Scientist: What surface does the nanobody cover on PqqD, the coenzyme PQQ biosynthesis protein from Streptococcus?

Colleague: It covers a patch of helices, neighbouring strands and connecting loops, where hydrophobic side chains mix with acidic ones. All structures and binding outcomes here are predictions, with no affinity measurements behind them.

Scientist: The target sequence is MYTFSNNISWQKINDYIYIVNESTGQIYYLDHISKYIWEAIDNSIEISSVIQELSDTYNLNNAQLNKDVFSFLIELQKEGLLL

The starting nanobody is QVQLQESGGGLVQAGGSLTLSCAVSGLTSSAYKVGWFRQAPGKEREFVAAIYSVDDRTYYTDSVKGRFTISRDNAKNTVFLQMNSLKPEDTAVYYCAAGRILNIFFPDSLGAYDYWGQGTQVTVSS

Predicted complex (target, then binder):
């Protein structure tokens, strides 16, 4: 269960999600699978369900995808984008 | 250990064609992207093209659209850059690079790529 930081703004422009950390002024860009995961968090979709769907859609190794998604979420937390 | 090895560079006349190859080995993730960058003497390394492993989605810098094509051979983990209608301004060292698709950078950003090849020289004479 993940929640967006209170100090960010973001918007979806075409194929991208564009995020600003208002505390640091840093700008971030998400596309493809990264965008999909962000949108799933916005819609309160469980991350385990997102991983399964991505694994099925792209025929990816589930265990490796799980590790990669977890690392990505930790990176978003370190950047102050998720709580 | 991830390894990227470019090949196919050389000297070509303006208007000519070259195909660059990037052999990729050692990647543990099947959700990666491969990009081509180039660096002319005295200039910063700039994005050329990228391809995403999961669906072969491609991106190109404007100056190469319609002239360059990025593709890959799934069975051999090789990425190709077909360069047609070459111009003297295409002269540069071309680097292939690989990075995770799960990333906070655009595909045209150097920061989006974790692994880099040694580069291959492309020289386009007038």
């Amino acid at each position: 269960m993940y929640t967006f930081s209170n100090n960010i703004s973001w918007q979806k422009i075409n194929d991208y999600i564009y995020i600003v950390n208002e505390s640091t002024g840093q700008i971030y860009y998400l596309d493809h699978i990264s965008k999909y995961i962000w949108e799933a968090i916005d819609n309160s979709i469980e991350i385990s369900s997102v991983i399964q769907e991505l694994s099925d859609t792209y025929n990816l190794n589930n265990a490796q995808l799980n590790k990669d998604v977890f690392s990505f979420l930790i990176e978003l937390q370190k950047e102050g984008l998720l709580l | 250990q991830v390894q990227l090895q470019e090949s196919g560079g050389g000297l070509v006349q303006a208007g000519g064609s070259l195909t660059l190859s990037c052999a990729v080995s050692g990647l543990t993730s099947s959700a990666y992207k491969v990009g081509w960058f180039r660096q002319a003497p005295g200039k910063e390394r700039e994005f050329v093209a990228a391809i995403y492993s999961v669906d072969d989605r491609t991106y190109y810098t404007d100056s190469v659209k319609g002239r360059f094509t990025i593709s890959r051979d799934n069975a051999k983990n090789t990425v190709f850059l077909q360069m047609n209608s070459l111009k003297p301004e295409d002269t540069a060292v071309y680097y292939c690079a690989a990075g995770r698709i799960l990333n906070i950078f655009f595909p045209d950003s150097l920061g989006a790529y974790d692994y880099w090849g040694q580069g291959t020289q492309v020289t386009v004479s007038s």

Numbering runs sequentially along each chain, without an antibody scheme. What does V54L do in the binder's CDR2?

Colleague: It gives a better predicted binder and becomes the current lead. Valine rests against target I33, Y58 and L60. Leucine keeps those neighbours and also reaches target H32, so its extra length probably fills this largely hydrophobic patch more fully.

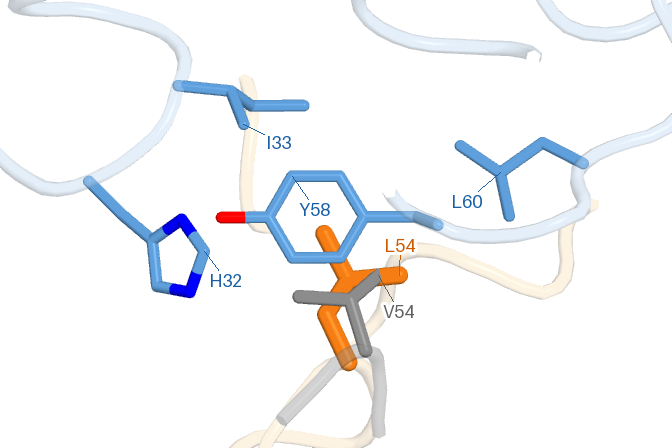
V54L is shown with the old side chain gray, the new one orange, and target H32, I33, Y58 and L60 blue. Dashes in these pictures mark polar contacts in a single prediction; the text goes by what most predictions agree on, which may be fewer bonds.

Scientist: What about F105G, in CDR3?

Colleague: This variant is a poorer predicted binder. Phenylalanine only grazes target Y29, whereas glycine forms a backbone-to-backbone hydrogen bond with it, and binder F106 gains contact with target Y16. Those gains don't explain the decline, though glycine may make the loop too flexible.

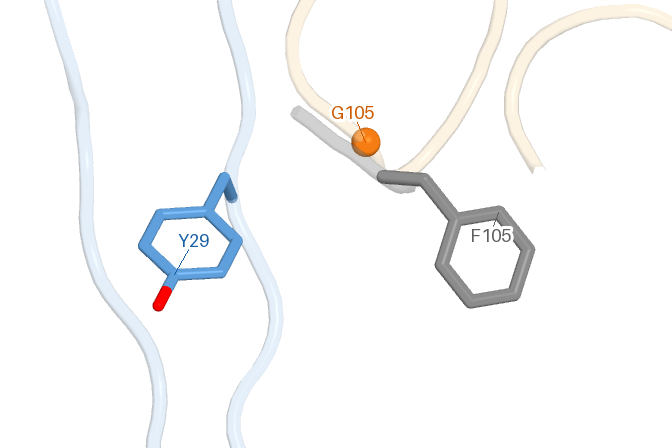
F105G is shown beside target Y29.

Scientist: And F106I, next door?

Colleague: The result is a poorer predicted binder. Phenylalanine lies against Y29 on a target strand. Isoleucine touches both Y29 and Y16, and binder S30 gains hydrogen bonds to target D68. Contacts alone don't account for this, but a flat ring may suit the tyrosine surface better than a branched chain.

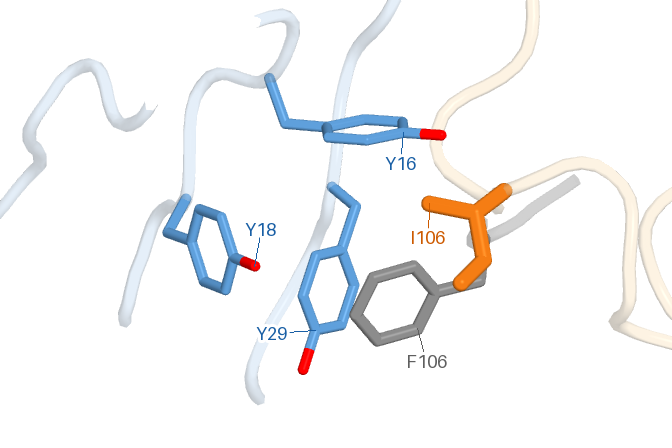
F106I is shown with target Y16, Y18 and Y29.

Scientist: How does F105Y fare?

Colleague: It is an equally good predicted binder, more or less, and the current lead stays. Tyrosine skims target Y29, as phenylalanine does, and brushes target E75. The added hydroxyl seems to find no firm partner.

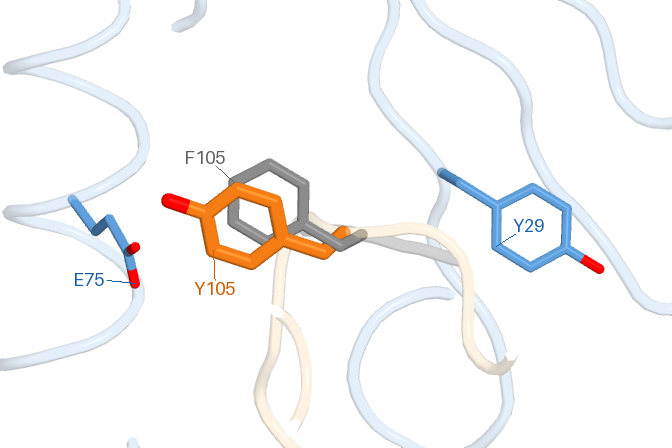
F105Y is shown near target Y29 and E75.

Scientist: What happens with F106V?

Colleague: That makes a poorer predicted binder. Valine still meets target Y29, but presumably covers less of it than phenylalanine does. Nearby, binder I104 loses its contact with target E75.

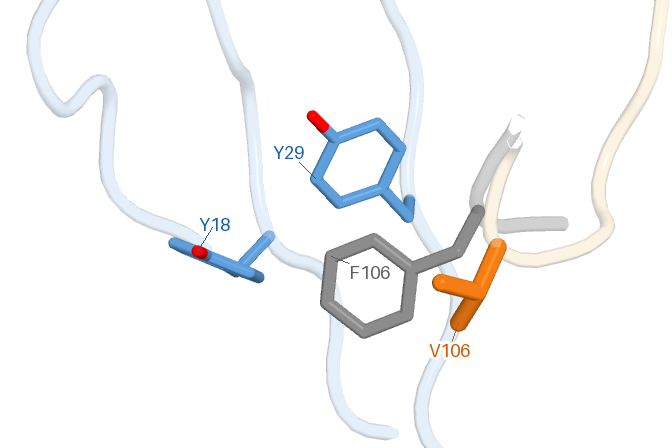
F106V is shown with target Y18 and Y29.

Scientist: And R100V, earlier in CDR3?

Colleague: It comes out a poorer predicted binder than the current lead. Arginine makes only glancing contact with target S71, and valine has no lasting contact at all. So little is lost that the cause is uncertain, although a positive charge plausibly helps near this acidic helix.

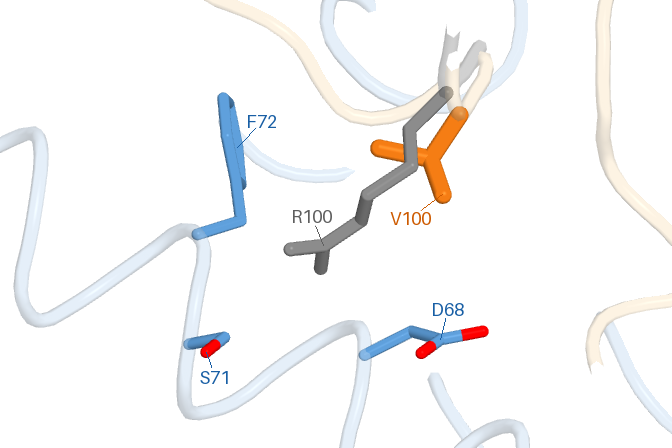
R100V is shown near target D68, S71 and F72.

Scientist: What does Y52F do in CDR2?

Colleague: It yields a far poorer predicted binder. Tyrosine hydrogen-bonds to target D31 and leans against both D31 and H32 in that loop. Phenylalanine, lacking the hydroxyl, retains only H32. Binder Y59 picks up a hydrogen bond to D31, but binder I101 loses its backbone bond to target S34, and binder I104 leaves target L30. The hydroxyl appears to help seat the wider interface.

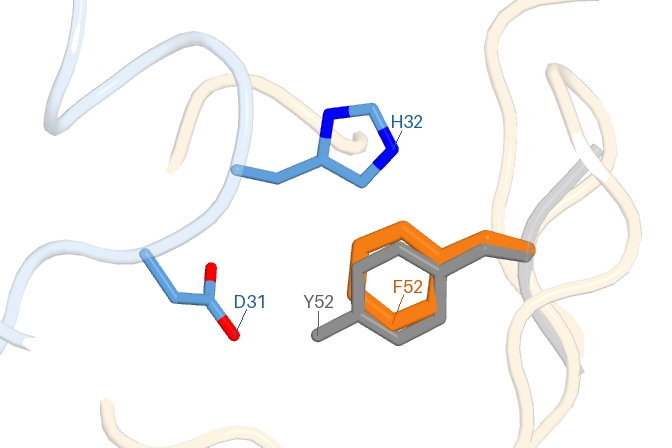
Y52F is shown with target D31 and H32.

Scientist: What about F106Y?

Colleague: Here we get a poorer predicted binder. Tyrosine keeps the ring's contact with target Y29, and adds packing and a hydrogen bond with target Y16. However, binder S29 loses its hydrogen bond to target D68, which may outweigh the local gain.

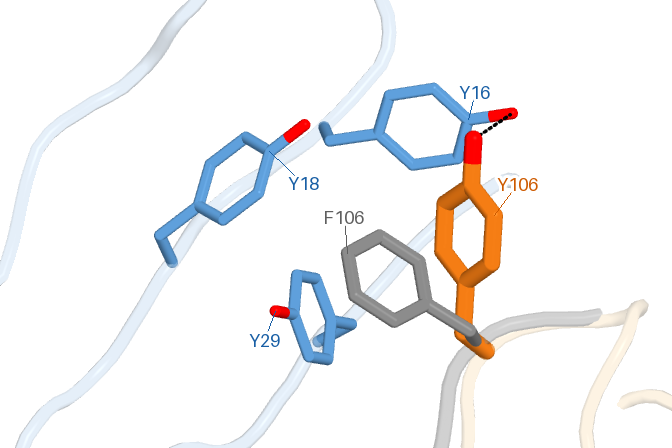
F106Y is shown with target Y16, Y18 and Y29.

Scientist: How does I101W do in CDR3?

Colleague: The variant is a better predicted binder, so the current lead now carries V54L+I101W. Isoleucine touches target H32 and I33, with a backbone hydrogen bond to S34. Tryptophan instead lies against the target's helical I33, L65 and D68, and hydrogen-bonds to D68. A broad ring bearing a hydrogen-bond donor seems well matched to this hydrophobic but partly acidic spot.

CDR1 contacts shift too. Binder T28 bonds through its backbone to target Q64, while binder S30 meets target L60 and bonds to the backbone of L65. In exchange, binder S29 loses its bond to target D68, and binder Y52 and L54 stop packing against target D31 and H32, respectively.

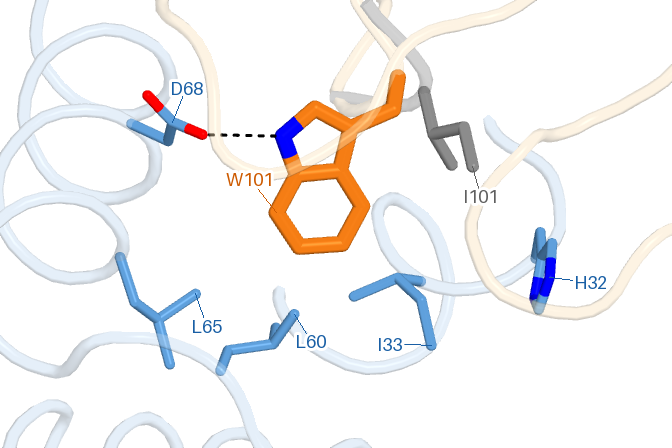
I101W is shown with target H32, I33, L60, L65 and D68.

Scientist: And F106Y on this background?

Colleague: Now it produces a better predicted binder, making V54L+I101W+F106Y the current lead. Phenylalanine here already touches target Y16 and Y29, and tyrosine extends to target D31. Binder Y52 and L54 also recover their packing against target D31 and H32. The same replacement hurts alongside I101, so its value evidently depends on how the rest of the loop sits.

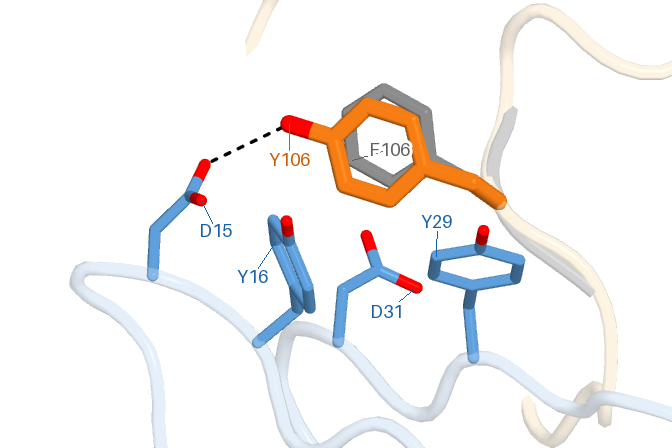
F106Y is shown with target D15, Y16, Y29 and D31.

Scientist: What does L102V do in CDR3?

Colleague: It leaves a much poorer predicted binder. Leucine nestles among target I33, I37, D68, V69 and F72, a mostly hydrophobic pocket between helices. Valine reaches only I33 and F72, and is probably too short to fill it. Binder S30 also loses its hold on target L60 and L65, along with its backbone bond to D68.

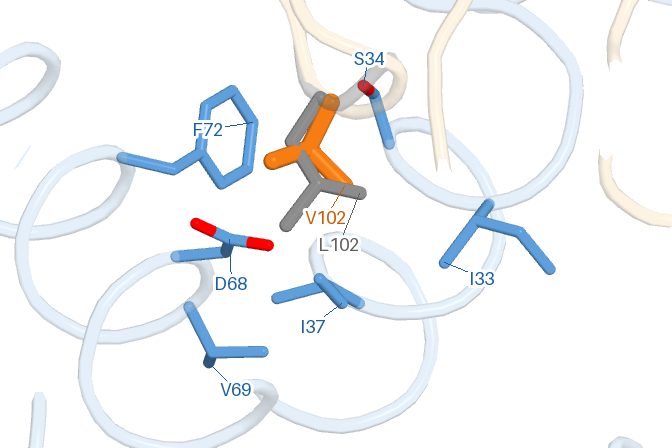
L102V is shown with target I33, S34, I37, D68, V69 and F72.

Scientist: And N103I, beside it?

Colleague: This is a far poorer predicted binder. Both residues bond through their backbone to target S34. Binder I104 gains contact with target F72, but binder Y106 and P107 lose theirs with target D31. The small, polar asparagine may support a loop shape that isoleucine disturbs.

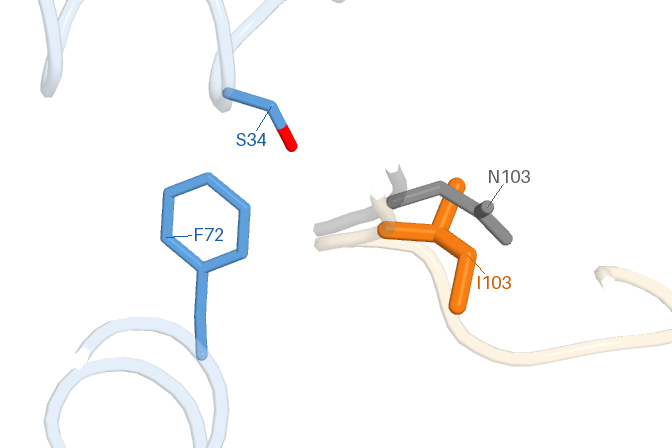
N103I is shown with target S34 and F72.

Scientist: What about N103Y?

Colleague: Again the outcome is a far poorer predicted binder. Tyrosine preserves the backbone bond to target S34 and adds a hydrogen bond to target D31, yet binder Y106 and P107 come away from D31. That shared loss suggests that bulkier residues here displace the following stretch of loop, even when they can form a new bond.

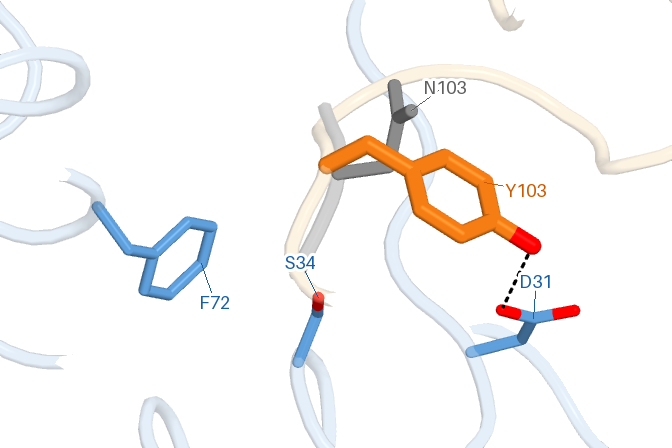
N103Y is shown with target D31, S34 and F72.

Scientist: How does L102F fare?

Colleague: It is a much poorer predicted binder. Phenylalanine retains target D68, V69 and F72 but gives up leucine's contacts with I33 and I37. Binder S30 loses target L60 and L65, and binder L54 loses target H32. Since valine also does badly, the pocket seems to select for leucine's size and shape.

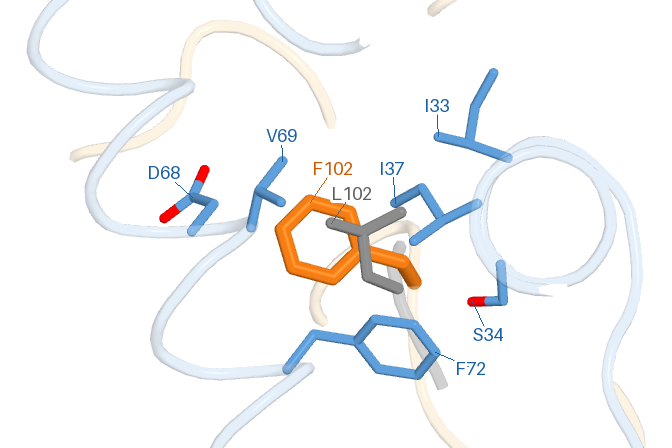
L102F is shown with target I33, S34, I37, D68, V69 and F72.

Scientist: What happens with Y106E?

Colleague: A poorer predicted binder results. Glutamate touches and hydrogen-bonds to target Y29, but lacks tyrosine's contacts with Y16 and D31. Binder P107 trades target D31 for Y16, and binder L54 loses target H32. Removing the ring and placing a negative charge near D31 could both contribute.

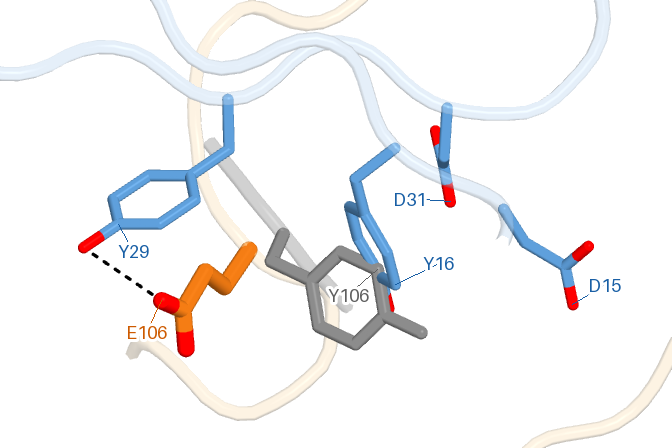
Y106E is shown with target D15, Y16, Y29 and D31.

Scientist: And Y52W?

Colleague: Compared with the current lead, it is a poorer predicted binder. Tryptophan merely brushes target D31, without tyrosine's hydrogen bond or its contact with target H32. Binder Y59 loses its bond to D31, and binder F105 its backbone bond to target Y29. As with phenylalanine, a ring without the hydroxyl seems insufficient.

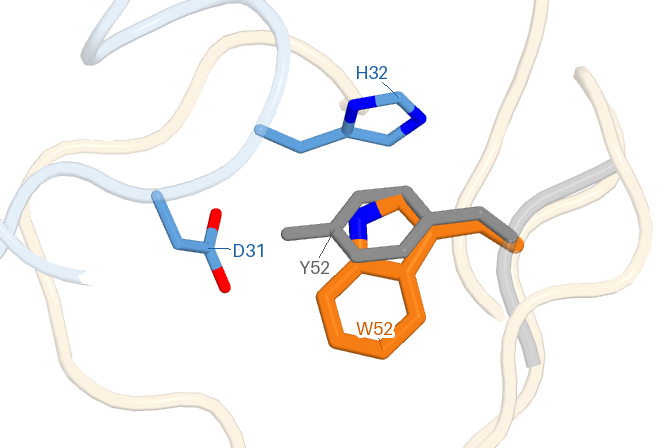
Y52W is shown with target D31 and H32.

Scientist: What does L54A do?

Colleague: It gives a far poorer predicted binder. Of leucine's target neighbours H32, I33, Y58 and L60, alanine keeps only Y58. Binder D55 and W101 pick up target Y58 and L60, respectively, but W101 stops packing against target D68. Leucine, valine and alanine together suggest that this patch rewards hydrophobic reach.

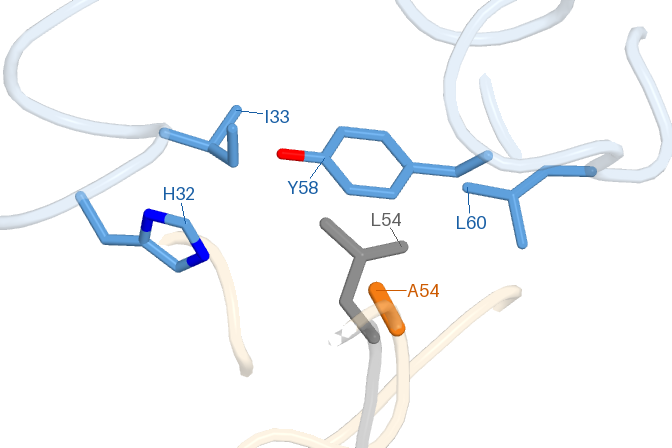
L54A is shown with target H32, I33, Y58 and L60.

Scientist: Which design is best overall?

Colleague: V54L+I101W+F106Y is a far better predicted binder than the starting nanobody, and its interface is modelled with confidence. Its sequence is QVQLQESGGGLVQAGGSLTLSCAVSGLTSSAYKVGWFRQAPGKEREFVAAIYSLDDRTYYTDSVKGRFTISRDNAKNTVFLQMNSLKPEDTAVYYCAAGRWLNIFYPDSLGAYDYWGQGTQVTVSS

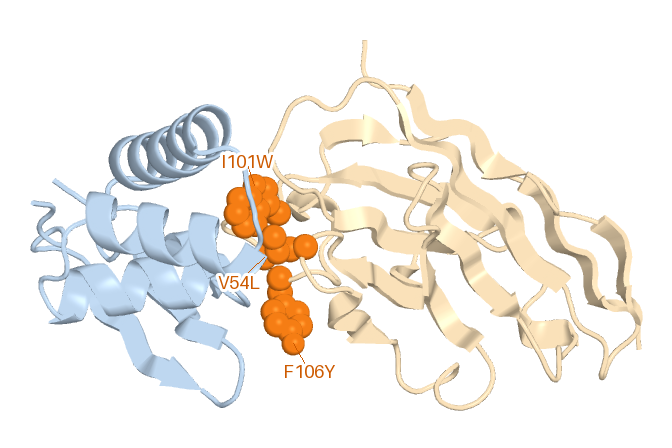
The whole final complex is shown with the target pale blue, the binder pale orange and the side chains that differ from the start as orange spheres.

Scientist: So what does this target want from a binder?

Colleague: The predictions favor well-fitted hydrophobic side chains on its helices: leucine at binder position 102 in the pocket around target I37, V69 and F72, leucine at 54 against target Y58 and L60, and tryptophan at 101, bonding to target D68. Around target D31 they favor tyrosine at binder 52, asparagine at 103 and, once W101 is present, tyrosine at 106. They also favor keeping binder R100, which forms a salt bridge with target E75 in the final model, and an aromatic residue at 105, whose backbone joins that of binder I104 in bonding to target Y29.

They argue against shortening 54, shrinking or enlarging 102, adding bulk at 103, removing the hydroxyl at 52, glycine at 105, and branched or acidic side chains at 106. A new hydrogen bond is no guarantee of better predicted binding, especially when neighbouring contacts give way.